Scientist: This site on a BLUF domain-containing protein from Sphingomonadaceae mixes charged and polar side chains with hydrophobic ones on helices and strands. How does a nanobody cover the greasy parts without leaving buried polar groups unpaired?

The target is: MLDRWFYISTSRLDETDAERHVGDIVAISVQRNRSLEVTGALLFTGRHFAQYIEGPPAAIAALQESILQDPRHQDIGTIACGSYPTRHFLTWSLGYAGPSRFVASKVEGALTDALKNRQGGAQALLHMLEQFAFPGSS

The starting nanobody is: QVQLVESGGGLVQPGGSLRLSCAASGFTFSNYGMTWVRQAPGKGPEWIAVIYPGGSIFRTDSTKGRFTISRDNAKNTLYLQMTSLKPEDTALYYCAKDDGFNGVIDYRGPGTQVTVSS

Predicted starting complex, target first:
């Protein structure tokens, strides 16, 4: 069985440094998550993070503890969690919804719908994570 | 202010051993996962291993049983025991605080050089 955690948070990163932070995250997190057998997607809008992770229970518990303590974000809200027999993602990657303000605004709308548990909100956001973290996969 | 300082690197022959240390200050060391990363000249960073507060350890396959990560929370110190060293292990080794996303750039040490050569 695999554990899953889907959350949204408010970034505490300086928006002027956003692109630099994204590059650094991808370079190391992909390697770490592969070794932890964790798949999923992280989406950064410049103001918010949204992440879906799945993998072995011990790996997900360890990452969740680290993520909850990370000073680079706050106001963490869980959209979904649980145990499942199969994976949604093949690997782990990160996407950035900037610098387009129109695209970022649409993503922010999906974040709000998911946090408020509006019909289809969580699934729509998950699809956005997939599109931004794995462009060309649809 | 988070500070991480690595030591224990040096020149070693193939097949040799080194123990790297990372002294941590400016944060509650025992609450965070800690990571070793290496970077060879002209290459991107390579993640090696992490140890979490609960004792869980994860590591890359490329060091396959030769490197052992450990920590001493009483001394705020992270360790990497390296054995059976190979020329391809030549790199700058640095530690980083694992905050869930990636602490390598904002919360890493300056590194310690390991050179494996005859």
């Amino acid at each position: 069985m695999l554990d899953r955690w889907f959350y949204i948070s408010t970034s505490r990163l300086d928006e002027t440094d956003a692109e630099r932070h994204v590059g650094d995250i991808v370079a190391i997190s992909v390697q770490r998550n592969r070794s932890l057998e964790v798949t999923g997607a992280l989406l950064f809008t410049g103001r918010h993070f949204a992440q879906y992770i799945e993998g072995p229970p011990a790996a997900i518990a360890a990452l969740q503890e680290s993520i909850l303590q990370d000073p680079r974000h706050q106001d963490i809200g869980t959209i979904a969690c649980g145990s499942y027999p199969t994976r949604h993602f093949l690997t782990w990657s990160l996407g950035y919804a900037g610098p387009s303000r129109f695209v970022a605004s649409k993503v922010e709308g999906a974040l709000t719908d998911a946090l408020k548990n509006r019909q289809g909100g969580a699934q729509a956001l998950l699809h956005m994570l997939e599109q931004f973290a794995f462009p060309g996969s649809s | 202010q988070v500070q991480l300082v690595e030591s224990g690197g040096g020149l070693v022959q193939p097949g040799g051993s080194l123990r790297l240390s990372c002294a941590a200050s400016g944060f509650t060391f025992s609450n965070y996962g800690m990571t070793w990363v290496r970077q060879a000249p002209g290459k991107g960073p390579e993640w090696i291993a992490v140890i979490y507060p609960g004792g869980s350890i994860f590591r890359t396959d490329s060091t396959k049983g030769r490197f052992t990560i450990s920590r001493d929370n009483a001394k705020n110190t992270l360790y990497l025991q390296m054995t059976s060293l190979k020329p391809e292990d030549t790199a700058l080794y640095y530690c980083a605080k694992d905050d869930g996303f990636n602490g390598v750039i904002d919360y890493r040490g300056p590194g310690t050089q390991v050179t494996v050569s005859s």

Colleague: Every structure and outcome here is computed, so each verdict comes from a prediction rather than an assay. Numbering is sequential along each chain, not by an antibody scheme. At the start, the binder's framework residues V37, P45 and W47 meet the target helix running through I28 to L36. In CDR3, binder D98 forms a salt bridge with target R32, and binder F101 lies against target F49, D70 and H73. This design is our first baseline.

Scientist: Does the Y52L/I105S variant outperform it at binding?

Colleague: No, it is predicted to underperform. Binder Y52 in CDR2 rests on target A62, while I105 in CDR3 has no steady partner. The variant cannot be placed confidently, so there are no new contacts to tell us which mutation does the damage.

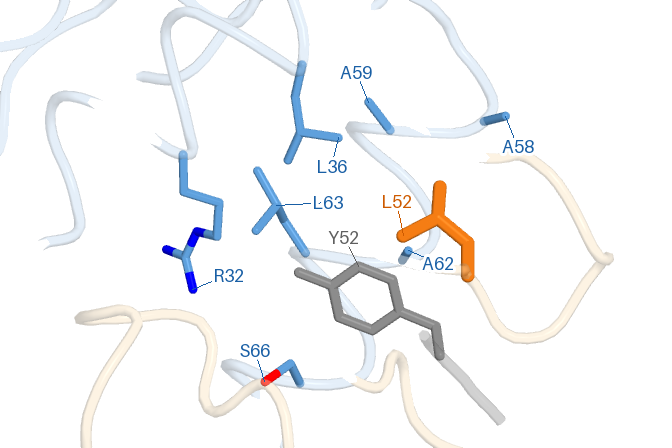
Y52L near target A62 and S66, with the old side chain gray, the new one orange and target residues blue. In every panel, a dashed line is a polar contact in that particular model; the text goes by what most predictions agree on, which may be fewer bonds.

Scientist: Is F29I/G100H a poorer binder than the baseline?

Colleague: No, it is predicted to bind better and becomes the baseline. In CDR3, G100 only grazes the target, whereas histidine hydrogen-bonds to target R32 and fits against L63 and I67. A ring with polar nitrogens plausibly suits this mixed surface. Binder position 29 in CDR1 makes no steady contact either way, though an indirect contribution is possible.

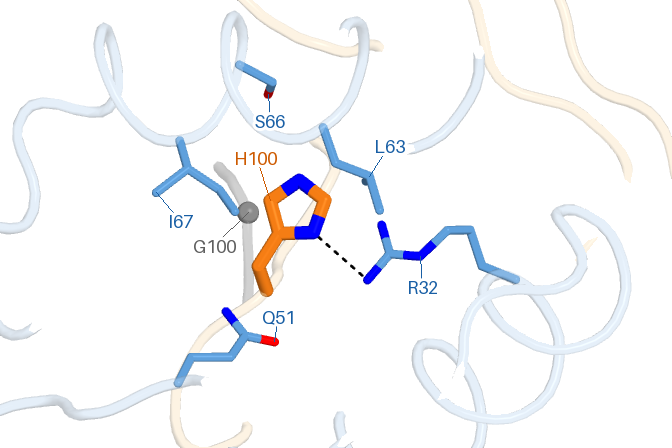
G100H among target R32, L63 and I67, with the old binder laid onto the new pose.

Scientist: True or false: S30R/N102P strengthens binding.

Colleague: True, predicted binding improves greatly, and both mutations carry forward. N102 in CDR3 merely brushes target L13, but proline nestles against target A18, V22, I25 and F49. Trading an amide for a rigid, nonpolar ring may both suit that patch and organize the loop. Binder H100 also gains a hydrogen bond to target S66, and binder F101 a backbone hydrogen bond to target R72. Position 30 in CDR1 has no steady contact before or after, so its share is unclear.

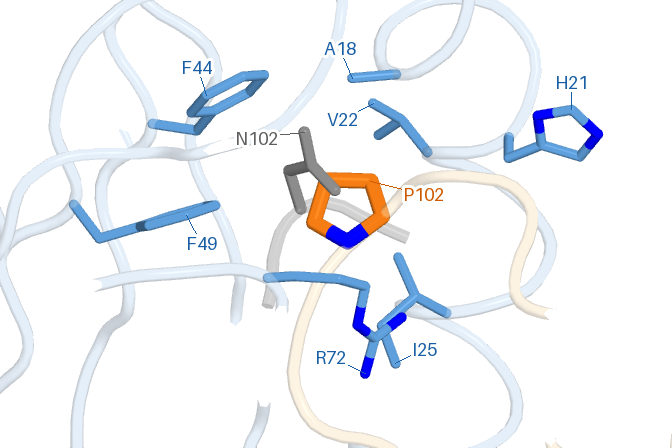
N102P beside target A18, V22, I25 and F49.

Scientist: What is your best estimate: does R30S/H100G strengthen, weaken or preserve binding?

Colleague: It weakens it greatly, by this prediction. Binder position 30 still has no steady partner. Glycine at binder position 100 gives up histidine's hydrogen bond to target S66 and its close fit against S66 and I67. The pose shifts, and binder F101 loses target L42. That suggests histidine supports the neighbouring loop, although the two reversions are not separated.

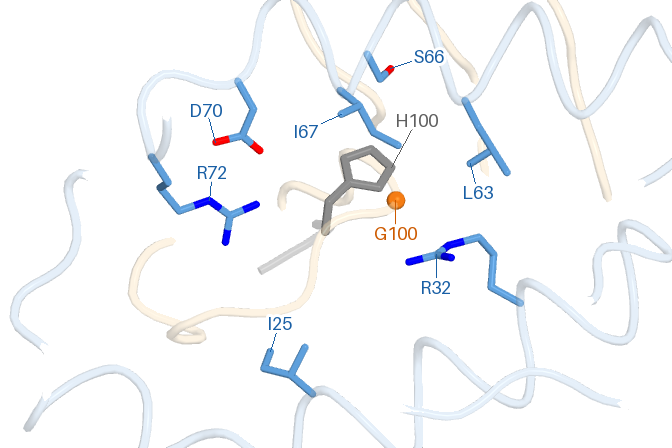
H100G near target R32, S66 and I67.

Scientist: Does Y32S/H100G impair binding?

Colleague: Yes, modelled binding is severely impaired. Binder position 32 in CDR1 loses only a faint touch on target Q69. Glycine again forfeits the hydrogen bond to target S66, and binder F101 loses its backbone bond to target R72. The shared H100G is the likelier cause.

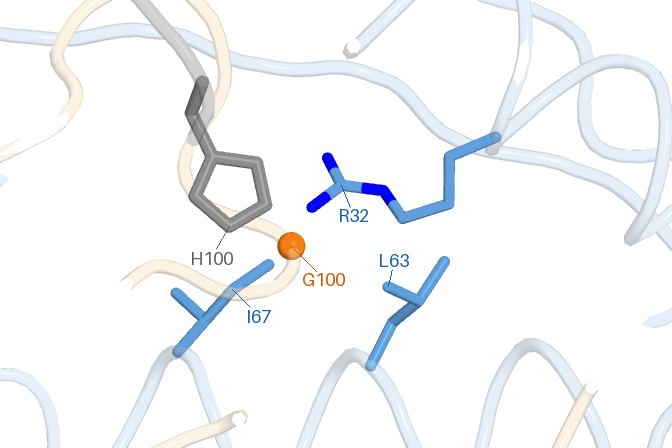
H100G near target R32, L63 and I67, with the old binder laid onto the new pose.

Scientist: Explain what Y52Q/G103P does to binding.

Colleague: It sharply impairs predicted binding. In the baseline, binder Y52 lies against target A62 and S66, and G103 in CDR3 skims target L13, D17, A18 and H21. The variant has no reliable pose. Glutamine removes an aromatic face and proline restricts a flexible backbone, and either could be responsible.

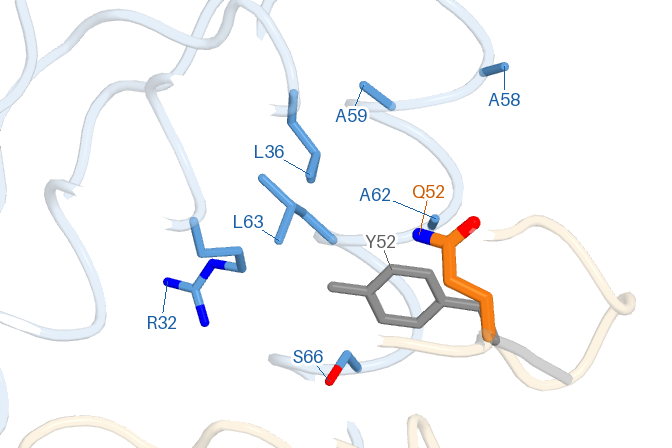
Y52Q near target A62 and S66, with the variant laid onto the earlier design's pose.

Scientist: Does F58Q/V104L outperform the baseline?

Colleague: No, it is predicted to fall far short. F58 in CDR2 covers target L36 and A59, while V104 in CDR3 touches target D17 and H21, with a backbone hydrogen bond to D17. No trustworthy arrangement emerges for the variant. Polar glutamine seems a poor match for a leucine and alanine patch, but the extra bulk at binder position 104 may also matter.

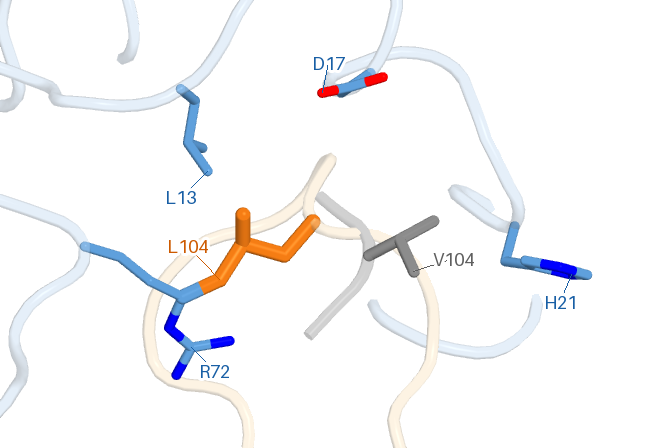
V104L beside target L13, D17, H21 and R72.

Scientist: Is Y32N/D98L a poorer binder than the baseline?

Colleague: Yes, far poorer in the prediction, and its placement is uncertain. Binder D98 pairs with target R32 and hydrogen-bonds to target S66, and leucine's side chain can do neither. Since binder Y32 hardly reaches target Q69, I suspect the lost charge pair, without being able to isolate it.

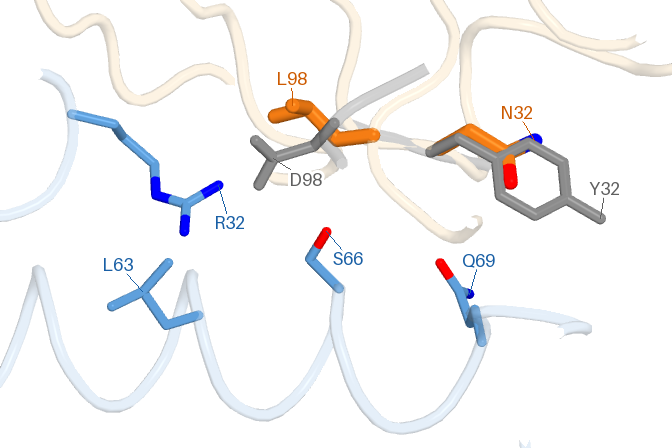
D98L and Y32N near target R32, S66 and Q69, with the variant laid onto the earlier design's pose.

Scientist: True or false: H100G/I105T strengthens binding.

Colleague: False; computed binding gets much weaker, with no dependable pose. Binder I105 has no steady contact to lose, whereas binder H100 engages target S66 and I67. This fits the other glycine reversions, though threonine may add to the harm.

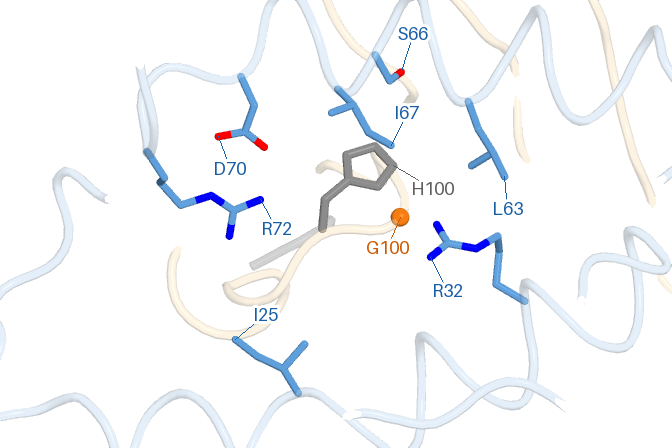
H100G among target S66, I67 and D70.

Scientist: Would you estimate that Y32F/G103L strengthens, weakens or preserves binding?

Colleague: It strengthens it, by this prediction, and the variant becomes the baseline. Where glycine only skims the surface, binder L103 reaches F44, F49 and L94 on the target's strands and makes a backbone-to-backbone hydrogen bond with target E19. Burying leucine among those hydrophobic side chains is a plausible source of the gain. Binder P102 meanwhile exchanges target A18, V22 and F49 for V26. Binder F32 just brushes target P71, in place of Q69, but may contribute too.

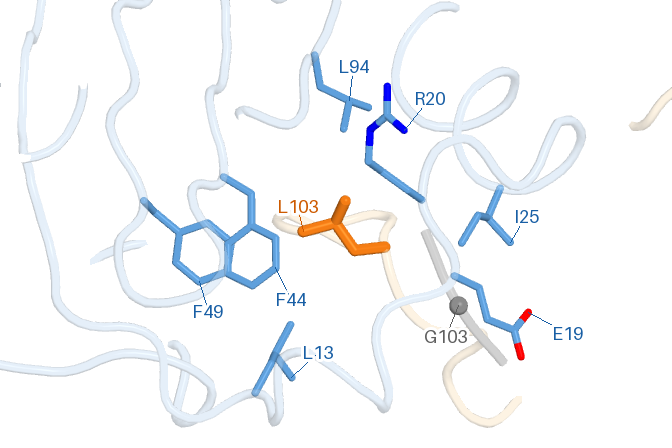
G103L near target E19, F44, F49 and L94, with the old binder laid onto the new pose.

Scientist: Does H100L/P102L impair binding?

Colleague: Yes, predicted binding suffers badly. Binder L100 makes a backbone hydrogen bond to target D70 but lacks histidine's hold on target S66 and I67. Binder L102 has no steady contact, where proline sits against target I25, V26 and S29. The pose shifts, bringing like charges together: binder K97 near target R72, and binder D99 near target D70. Hydrophobicity alone apparently cannot replace shape and hydrogen bonding.

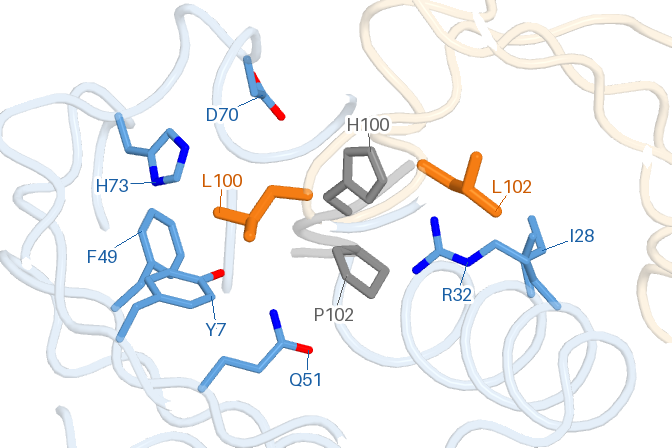
H100L and P102L near target R32, F49, D70 and H73.

Scientist: Explain what F58V/D106Q does to binding.

Colleague: It greatly impairs modelled binding. Binder V58 touches target S35 and L36 but misses A59, which phenylalanine reaches, and binder W47 loses target L36. In CDR3, D106Q removes a negative charge in light contact with target R72, and binder F101's backbone bond to that arginine disappears. Either shorter reach or altered charge could explain the drop.

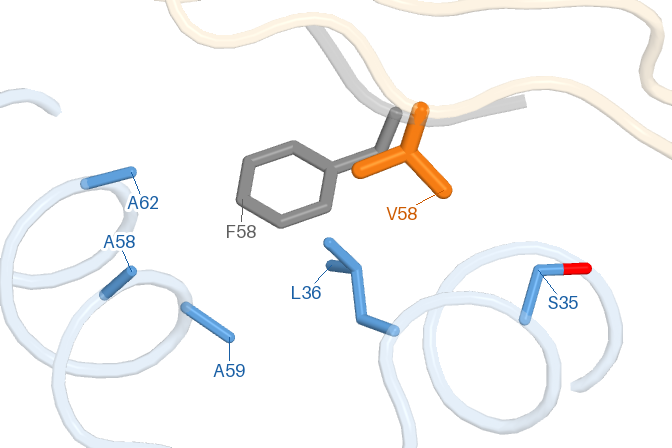
F58V beside target S35, L36 and A59.

Scientist: Does H100F/L103G outperform the baseline?

Colleague: No, it is expected to underperform by a wide margin. Binder F100 contacts target R32, Q51, L63 and I67, but its ring cannot supply the hydrogen bond to S66. Binder G103 gives up the hydrophobic strand patch and the bond to target E19. Both losses may count.

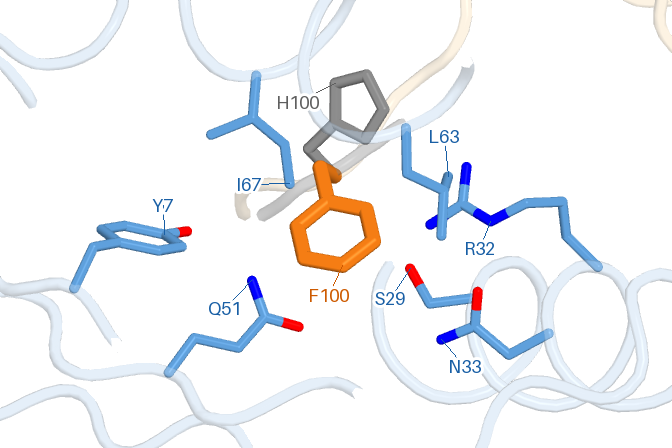
H100F among target R32, Q51, L63 and I67.

Scientist: Is F32S/L103G a poorer binder than the baseline?

Colleague: Yes, it is predicted to be poorer. Binder S32 loses the faint touch on target P71, and glycine again abandons target F44, F49 and L94, although binder P102 regains F49. The drop is smaller than with H100F/L103G, which hints that replacing histidine carries its own cost.

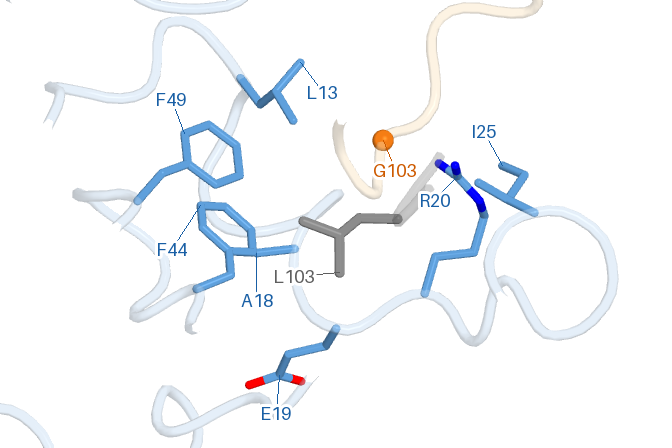
L103G near target E19, I25, F44 and F49.

Scientist: True or false: F101L/L103H strengthens binding.

Colleague: False; predicted binding is far weaker. Binder L101 keeps target F49, D70 and H73 but loses L42 and R72. Binder H103 leaves the strand patch for target L13 and R72, hydrogen-bonding to the arginine. That new bond apparently cannot repay the lost hydrophobic burial and backbone bonds.

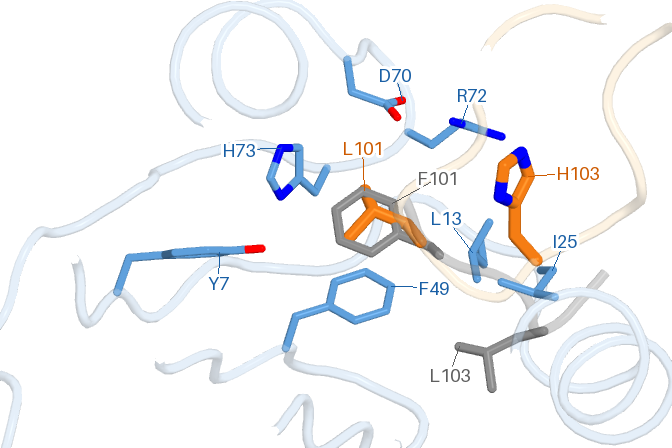
F101L and L103H near target L13, F49, R72 and H73.

Scientist: What is your estimate for Y52D/G54M: stronger, weaker or preserved binding?

Colleague: Much weaker, by this prediction. In the baseline's CDR2, Y52 covers target A62 and S66, and G54 grazes target E65. The variant cannot be positioned reliably. Aspartate removes the ring and may put negative charge near target E65, while methionine may crowd the turn.

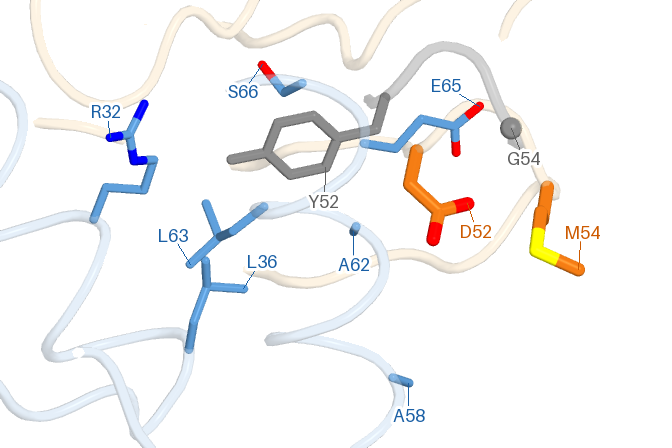
Y52D and G54M near target A62, E65 and S66.

Scientist: Which design comes out best overall?

Colleague: The one carrying F29I/S30R/Y32F/G100H/N102P/G103L. It is predicted to bind far better than the start, with a confidently modelled interface.

Its sequence is: QVQLVESGGGLVQPGGSLRLSCAASGFTIRNFGMTWVRQAPGKGPEWIAVIYPGGSIFRTDSTKGRFTISRDNAKNTLYLQMTSLKPEDTALYYCAKDDHFPLVIDYRGPGTQVTVSS

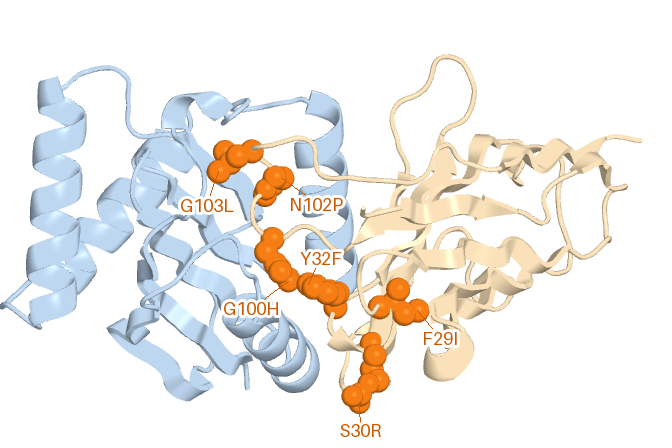
The whole final complex, with the target pale blue, the binder pale orange and side chains that differ from the start as orange spheres.

Scientist: So what does this target want from a binder?

Colleague: The predictions favor a CDR3 that runs from polar to hydrophobic. Acidic binder D98 and D99 pair with target R32 and R72 respectively, and binder H100 offers target S66 a ring that can hydrogen-bond. Then come aromatic F101 against target L42, F49 and H73, compact P102 against target I25, V26 and S29, and aliphatic L103 against target F44, F49 and L94.

Around that loop, they favor keeping aromatic Y52 and F58 in CDR2 against the target's helices. Framework V37, P45 and W47 also carry the interface, though no variant tests them, and the CDR1 mutations have no clear contact role.

Because the mutations come in pairs, single-position lessons remain inferences. With that caution, the predictions favor avoiding glycine or purely hydrophobic side chains at binder position 100, smaller or polar replacements for those aromatics and L103, and loss of the charge at 98 or the proline at 102.